# Mutating a nanobody against a Kosmotoga SprT-like protein

Target, an SprT-like domain-containing protein from Kosmotoga (possibly a single domain): MKIRVRELSLKSFGRFLDIPVILNKRLKRSLGRLVYRKRGGNFEPLRIELSPVILDNEELFNKTVLHELSHWFLMIEGKNFRHNSSDFKRLSKEFDFPVR

Starting nanobody, numbered sequentially along the chain: EVQLVESGGGLVQPGGSLRLSCTASGMPFGGRIMGWYRQAPGNQRELAATIFLAIITNYADSVKGRFTISRDKNTVYLQMNSLKPEDTAVYYCHLQIVIGEGLTENYWGQGTQVTVSS

A model of the two together, with the target as the first chain:
């Protein structure tokens, strides 16, 4: 699981994913999330959490992970990482995952 | 197979404008850098502008403030304003696909001539 996420990060964004990736069985409303903190006007990514239910479906896994990696990438680039940002929507088109 | 189709070159007077476009097809999966390089007679091909994932732009110092790169899906545009004789060159569309850490595939268009002359 962690290896697949890091490979996808390198292939899609050319960047090494330097935060933990963990499974969270308690995710009910989403299949994944990026956990972060705000510090002095900056946003610091802390970890990616994924629902175990995506592990059995390659397409669902890729779309879920690319969605969370897009939040991460925009955050580390200092850009608006929210779903309504034009940059996030551009990544959704680029990698063919839902905005939600 | 990857194909790059360029358009928009031509002859223009100093101070004028041109808009280049390039559409890529047949691309494999991966992060995409698209851009424009230019080559004047007797010179090496040099970067003019790039755009990564339709988000991150980079410009040569010589064109900053005058050229604007943008991208809509597989089509990249270069808006060239306030053109100068030194902008005269063949402009090449470039596509780079990220396939891994330090691993890329690169593709080039055939070039389109831009001539800025009185």
């Amino acid at each position: 699981m962690k290896i697949r996420v890091r490979e996808l990060s390198l292939k899609s964004f050319g960047r090494f994913l330097d935060i933990p990736v963990i499974l969270n069985k308690r995710l009910k409303r989403s299949l994944g999330r990026l956990v972060y903190r705000k510090r002095g006007g900056n946003f610091e990514p802390l970890r990616i959490e994924l629902s175990p239910v995506i592990l059995d479906n390659e397409e669902l896994f890729n779309k879920t992970v690319l969605h969370e990696l897009s939040h991460w990438f925009l955050m580390i680039e200092g850009k608006n990482f929210r779903h309504n940002s034009s940059d996030f929507k551009r990544l959704s088109k680029e990698f063919d995952f839902p905005v939600r | 197979e990857v194909q790059l189709v360029e358009s928009g070159g031509g002859l223009v007077q100093p101070g004028g404008s041109l808009r280049l476009s390039c559409t890529a097809s047949g691309m494999p999966f991966g992060g995409r850098i698209m851009g424009w390089y230019r080559q004047a007679p007797g010179n090496q091909r040099e970067l003019a502008a790039t755009i990564f994932l339709a988000i991150i732009t980079n410009y040569a110092d010589s064109v900053k403030g005058r050229f604007t790169i943008s991208r809509d899906k597989n089509t990249v545009y270069l808006q060239m304003n306030s053109l100068k004789p030194e902008d005269t060159a063949v402009y090449y569309c470039h596509l780079q696909i990220v396939i891994g850490e330090g691993l890329t595939e690169n593709y080039w268009g055939q070039g389109t001539q831009v001539t800025v002359s009185s």

All structures and outcomes here are computed predictions, not laboratory measurements.

## Design 1: p.Gln96Glu and p.Val98Phe

Both mutations lie in the nanobody's CDR3, where Val98 rests against target Lys11 and Gln96 has no consistent partner. The pair brings a predicted gain and becomes the parent sequence.

Phe98 keeps Lys11 and also reaches target Phe13 and Gly14, although binder Glu101 leaves target Leu10. Glu96 makes no lasting contact. The ring's broader surface is a plausible explanation, but neither mutation is tested alone.

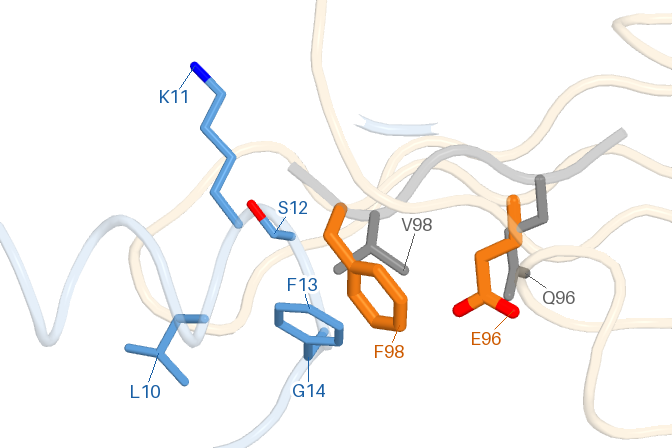
p.Val98Phe and p.Gln96Glu with target residues Leu10 to Gly14, showing old side chains in gray, new ones in orange and the target in blue. Throughout, dashed lines are the polar contacts of just the one model drawn; some don't hold up in repeat predictions, and the text doesn't count them.

## Design 2: p.Gly31Phe and p.Phe98Thr

Gly31, in CDR1, forms a backbone-to-backbone hydrogen bond with target Lys11, while Phe98 covers target Lys11, Phe13 and Gly14. Replacing both is computed to be strongly unfavorable.

The nanobody can no longer be placed reliably. Crowding at 31, lost surface at 98, or both could be responsible.

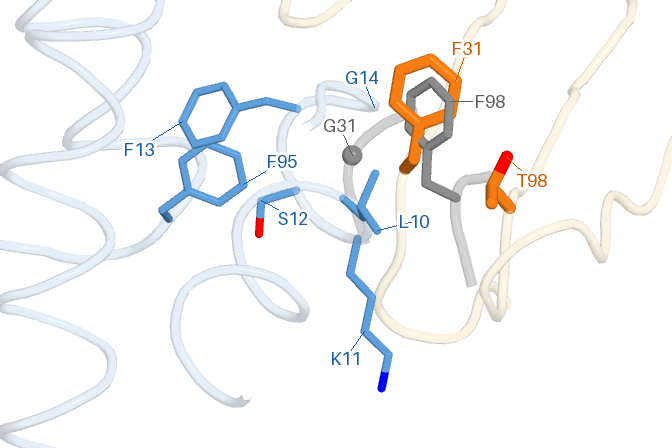
p.Gly31Phe and p.Phe98Thr with target Lys11, Phe13, Gly14 and Phe95.

## Design 3: p.Phe52Leu

In CDR2, Phe52 lies against target Phe13 and Phe73. Leucine gives a predicted gain and is carried forward.

Leu52 retains only Phe73. Binder Ile56 picks up target Lys79, while binder Phe29 and Ile55 lose target Lys11 and Arg90, respectively. A smaller hydrophobic side chain may let the loop settle better, though the contacts alone do not explain the gain.

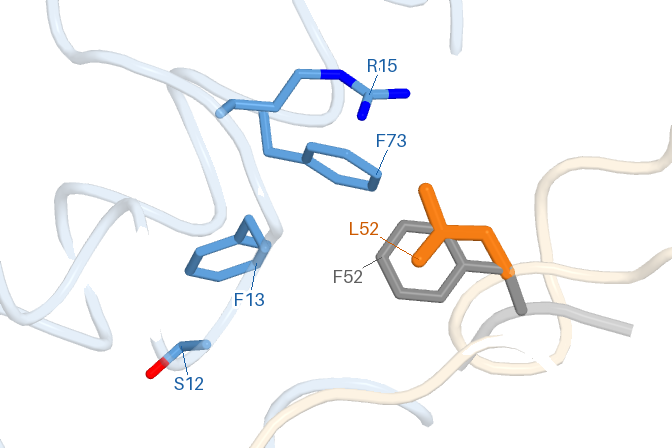
p.Phe52Leu beside target Phe13, Arg15 and Phe73.

## Design 4: p.Leu52Val

This mutation shortens the side chain that touches target Phe73. The result is a predicted loss, so Leu52 stays.

Val52 finds no steady partner. Binder Phe29 regains target Lys11, but binder Leu53 loses target Glu94, and binder Glu101 loses a backbone hydrogen bond to target Glu7. Valine is probably too short to reach the aromatic surface that leucine and phenylalanine both touch.

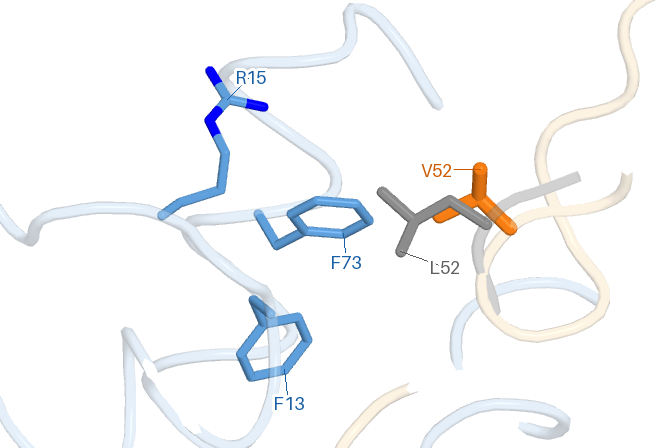
p.Leu52Val with target Phe13, Arg15 and Phe73.

## Design 5: p.Arg32His and p.Ile99Glu

Arg32, in CDR1, forms a salt bridge with target Glu94, and Ile99, in CDR3, only grazes target Lys11. Together the mutations are computed to be unfavorable and are dropped.

His32 hardly reaches Glu94, and Glu99 gains no salt bridge to Lys11. Histidine is shorter than arginine and mostly neutral, so the missing charge pair is a likely cause, though Glu99 may contribute.

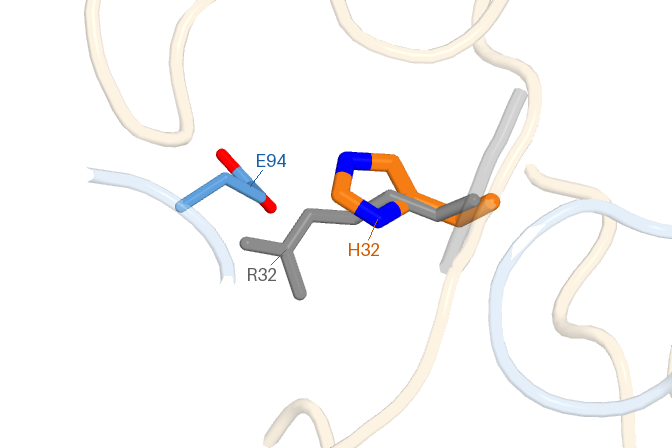
p.Arg32His opposite target Glu94.

## Design 6: p.Phe29Ser, p.Ile99Leu and p.Glu101Arg

In the parent sequence, CDR1's Phe29 leans on target Phe95, Ile99 brushes target Lys11, and Glu101 makes a backbone hydrogen bond to target Glu7. The combination yields a predicted gain, and all three mutations enter the parent sequence.

Ser29 and Leu99 only skim Lys11, while Arg101 preserves the hydrogen bond. Swapping a negative charge for a positive one near Glu7 could help, but no salt bridge appears and no single mutation can be credited.

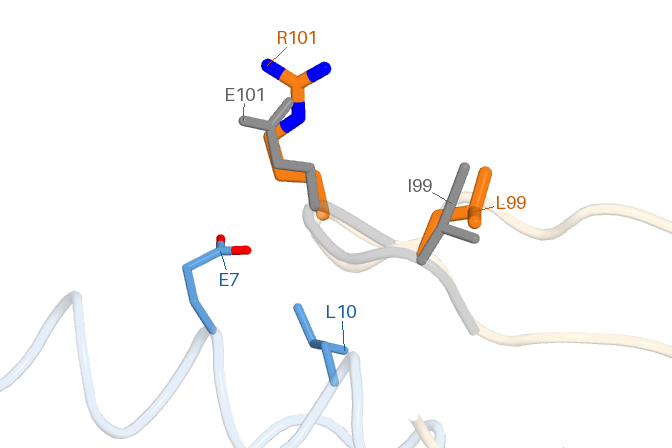
p.Glu101Arg and p.Ile99Leu near target Glu7 and Leu10.

## Design 7: p.Gly31Leu

Here the only change is at Gly31, the backbone partner of target Lys11. A large predicted loss follows.

No dependable binding arrangement emerges. Glycine lacks a side chain and can adopt backbone angles that other residues resist, so leucine may obstruct the close approach or distort the loop. This also fits design 2.

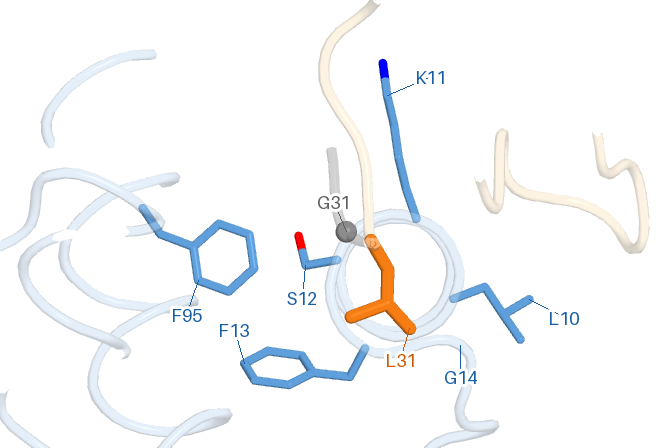
p.Gly31Leu laid onto the earlier design's pose, with target Lys11, Ser12 and Phe95.

## Design 8: p.Phe98Ile, p.Leu99Gln and p.Arg101Ser

Within CDR3, Phe98 spans target Lys11, Phe13 and Gly14, Leu99 lightly touches Lys11, and Arg101 hydrogen-bonds to target Glu7. Changing all three is computed to be highly unfavorable.

Ile98 holds only Gly14, Gln99 grazes target Leu10 and Lys11, and Ser101 trades the hydrogen bond for faint contact with Leu10. Binder Leu53 also loses target Glu94. The loop seems to loosen, with each mutation's share unknown.

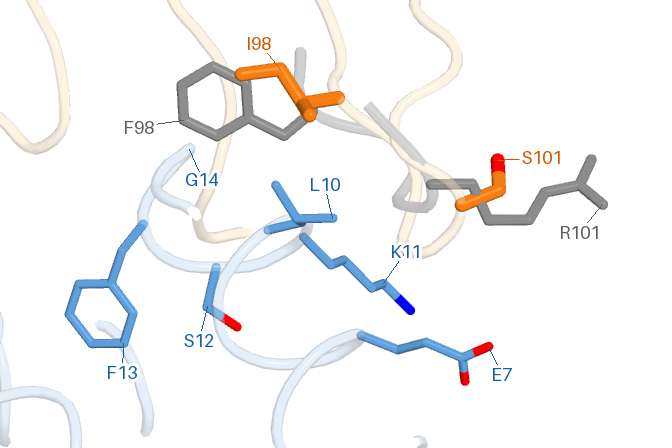
p.Phe98Ile and p.Arg101Ser with target Glu7, Leu10, Lys11, Phe13 and Gly14.

## Design 9: p.Ile56Tyr

Ile56, in CDR2, nestles against target Phe73, Glu77 and Lys79. Tyrosine produces a large predicted loss.

Tyr56 touches only Lys79. Binder Leu52 comes off Phe73, and binder Ile55 exchanges target Leu74 and Lys79 for Arg90. The long, rigid ring apparently fits poorly where compact isoleucine sat and displaces its neighbors.

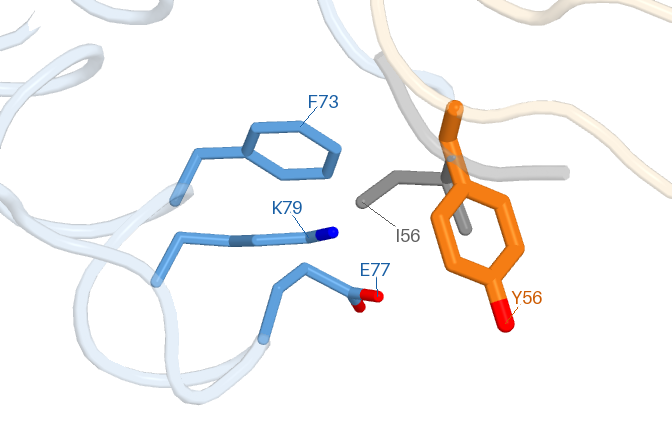
p.Ile56Tyr with target Phe73, Glu77 and Lys79.

## Design 10: p.Leu53Ser, p.Phe98Met and p.Gly100Ala

CDR2's Leu53 sits among target Phe13, Phe73, Leu91, Glu94 and Phe95. In CDR3, Phe98 covers target Lys11, Phe13 and Gly14, and Gly100 skims target Glu7, Leu10 and Lys11. This set is computed to be strongly unfavorable.

The model finds no convincing complex. Small, polar serine would leave a largely hydrophobic site unfilled, which makes it a suspect, but the accompanying mutations prevent a firm attribution.

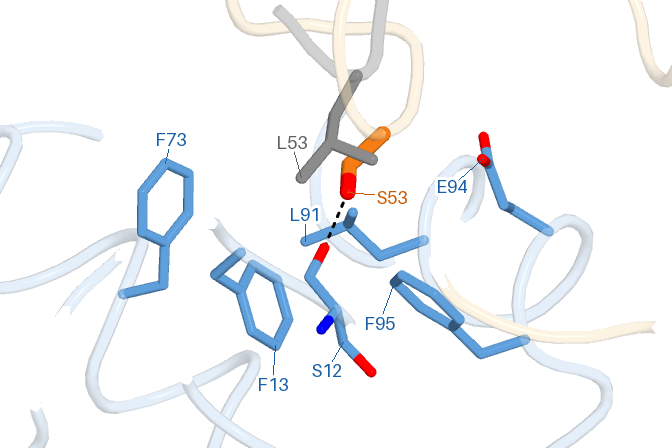
p.Leu53Ser among target Phe13, Phe73, Leu91, Glu94 and Phe95.

## Design 11: p.Phe98Pro

Proline replaces the ring lying over target Lys11, Phe13 and Gly14. The predicted loss is large.

Pro98 merely brushes target Leu10 and Lys11. Binder Leu53 and framework Arg71 lose target Glu94, and binder Arg101 loses target Glu7. Binder Ala54 meets target Arg90, while binder Lys73 approaches the like-charged target Lys93. Proline offers less surface and constrains the backbone, which may shift the whole nanobody.

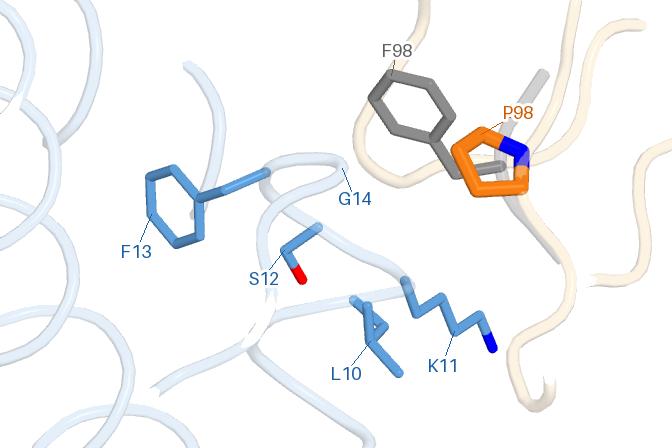
p.Phe98Pro beside target residues Leu10 to Gly14.

## Design 12: p.Ile56Lys

This mutation puts a positive charge where Ile56 meets target Phe73, Glu77 and Lys79. It is computed to be unfavorable.

Lys56 does form a salt bridge with Glu77, but gives up Phe73 and Lys79. Binder Ile55 moves off target Leu74 and onto Phe73 and Arg90. The charge pair probably cannot repay the loss of isoleucine's close hydrophobic fit.

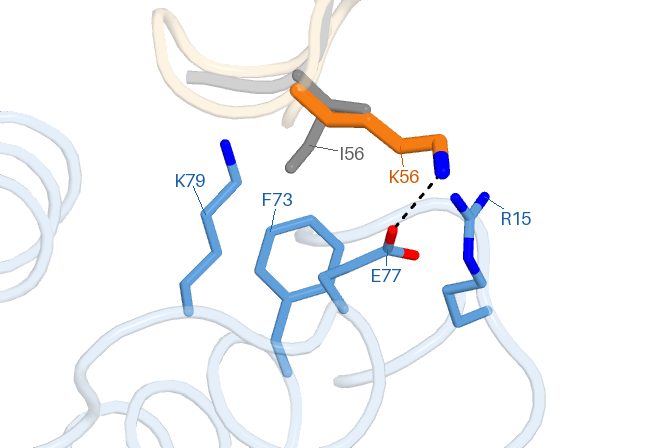
p.Ile56Lys with target Phe73, Glu77 and Lys79.

## Design 13: p.Phe98Tyr

Tyrosine adds a hydroxyl to the ring that contacts target Lys11, Phe13 and Gly14. The outcome is a large predicted loss.

The nanobody's position becomes uncertain, leaving no trustworthy contacts to inspect. The hydroxyl may lack room or a hydrogen-bond partner. Being aromatic is evidently not enough here.

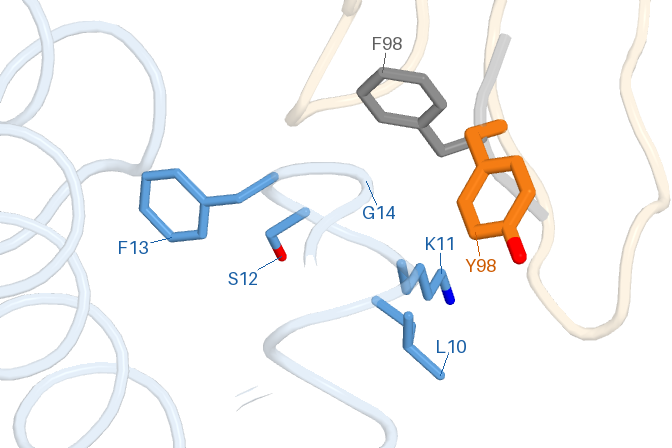
p.Phe98Tyr with target Lys11, Phe13 and Gly14.

## Design 14: p.Gly31Asn and p.Gly100Gln

Gly31 bonds to the backbone of target Lys11, while Gly100 lies loosely near target Glu7, Leu10 and Lys11. Giving both a side chain is computed to be very unfavorable.

Asn31 contacts target Ser12 and Phe95, but the Lys11 bond disappears. Gln100 only grazes Glu7, and binder Ala54 gains a backbone hydrogen bond to target Arg90. The result fits a need for glycine at 31, although Gln100 may also matter.

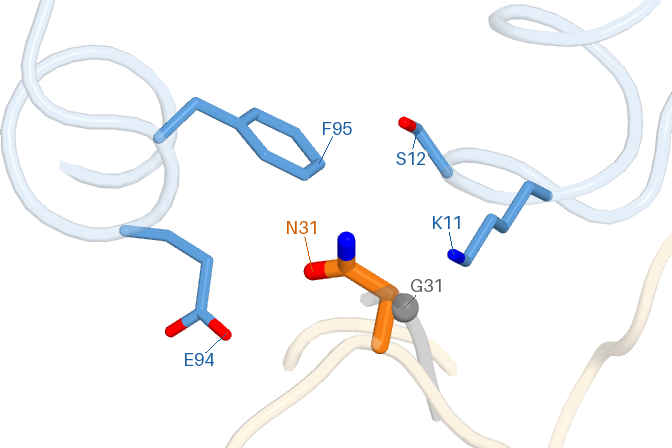
p.Gly31Asn with target Lys11, Ser12, Glu94 and Phe95.

## Design 15: p.Ile55Ser and p.Gly102Leu

Ile55, in CDR2, fits against target Leu74, Lys79, Asp87 and Leu91, whereas Gly102, in CDR3, scarcely reaches target Leu10. The pair incurs a large predicted loss.

No credible placement is found. Serine would remove nonpolar contact with the target's leucines, and Leu102 could reshape CDR3. This design cannot separate those effects.

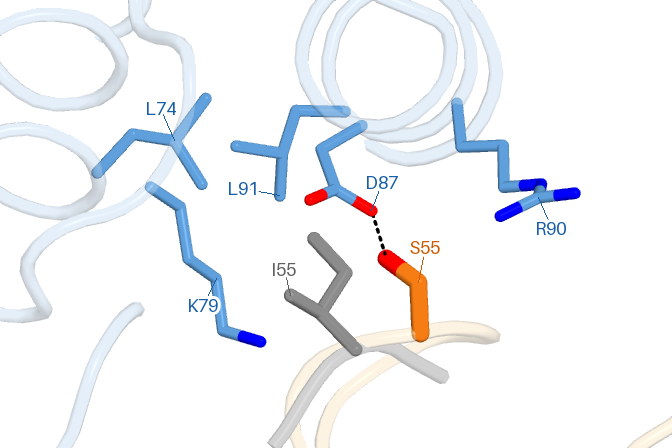
p.Ile55Ser with target Leu74, Lys79, Asp87, Arg90 and Leu91.

## Design 16: p.Leu52Ala, p.Ile56Asn and p.Phe98Met

Leu52 and Ile56 share target Phe73, with Ile56 also touching target Glu77 and Lys79, and Phe98 covers target Lys11, Phe13 and Gly14. Mutating them together is computed to be strongly unfavorable.

Ala52 has no stable contact, Asn56 makes only a hydrogen bond to Lys79, and Met98 keeps only Phe13. Binder Leu53, though unchanged, loses target Leu91, Glu94 and Phe95. This suggests that its seating depends on the surrounding hydrophobic residues.

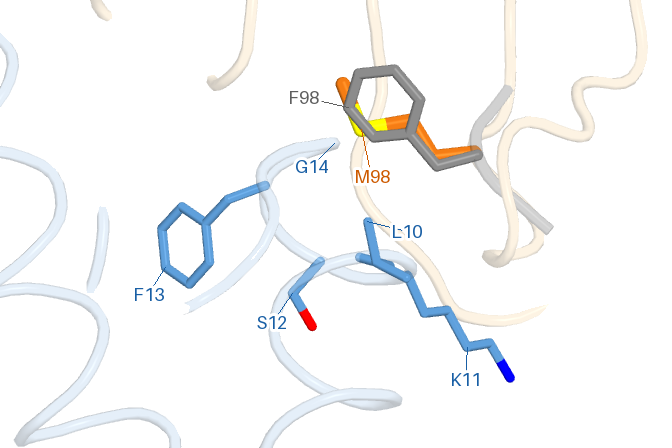
p.Phe98Met beside target residues Leu10 to Gly14.

## Design 17: p.Gly100Pro

Gly100 makes only glancing contact with target Glu7, Leu10 and Lys11. With proline, the prediction is essentially unchanged, and the parent sequence is retained.

Pro100 just brushes Glu7. This position probably contributes little directly, and its backbone seems able to accept proline's constraint.

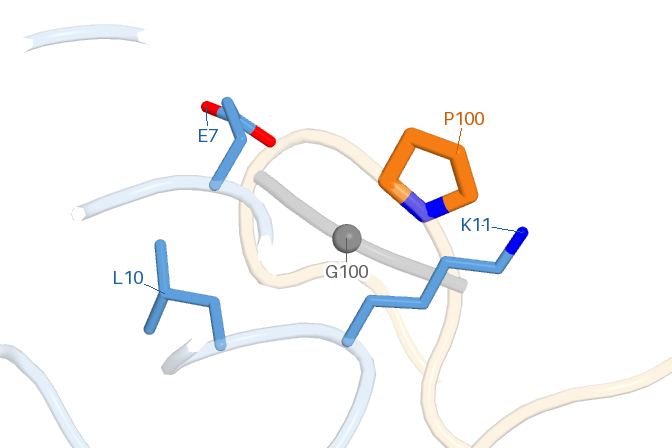
p.Gly100Pro near target Glu7, Leu10 and Lys11.

## The resulting nanobody

Design 6 is the best overall, with a confidently modelled interface and a large predicted gain over the start. It carries p.Phe29Ser, p.Phe52Leu, p.Gln96Glu, p.Val98Phe, p.Ile99Leu and p.Glu101Arg.

Final sequence: EVQLVESGGGLVQPGGSLRLSCTASGMPSGGRIMGWYRQAPGNQRELAATILLAIITNYADSVKGRFTISRDKNTVYLQMNSLKPEDTAVYYCHLEIFLGRGLTENYWGQGTQVTVSS

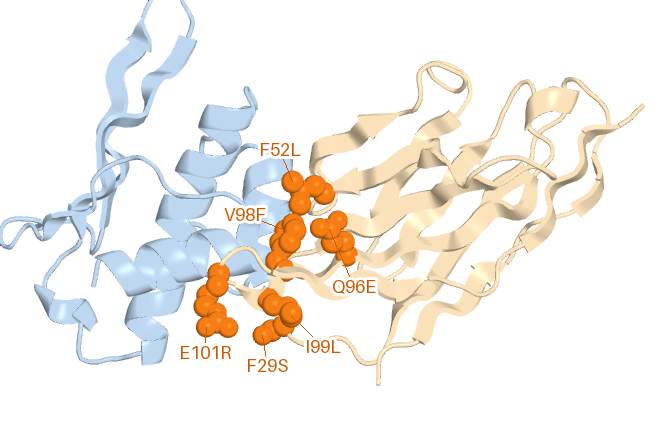
The final complex, with the target in pale blue, the nanobody in pale orange and side chains that differ from the start as orange spheres.

## What this target wants from a binder

The predictions favor aliphatic CDR2 side chains against the target's helices. Binder Leu53 occupies the site lined by target Phe13, Phe73, Leu91 and Phe95, supported by Leu52, Ile55 and Ile56. Size matters: leucine outperforms both phenylalanine and valine at 52, and isoleucine outperforms tyrosine and lysine at 56. The evidence for 53 and 55 is weaker, coming from their contacts and from combined mutations.

Around target Lys11, the predictions favor glycine at binder position 31 for the backbone hydrogen bond, and phenylalanine at 98 to reach target Phe13 and Gly14. At the edges, binder Arg32 and Arg71 pair with target Glu94, and Arg101 makes a backbone hydrogen bond to target Glu7, though none of these arginines is tested alone. Position 100 tolerates proline.

The models argue against adding a side chain at 31, placing tyrosine or proline at 98, or trading CDR2's hydrophobic fit for polar contacts, even when a new salt bridge forms.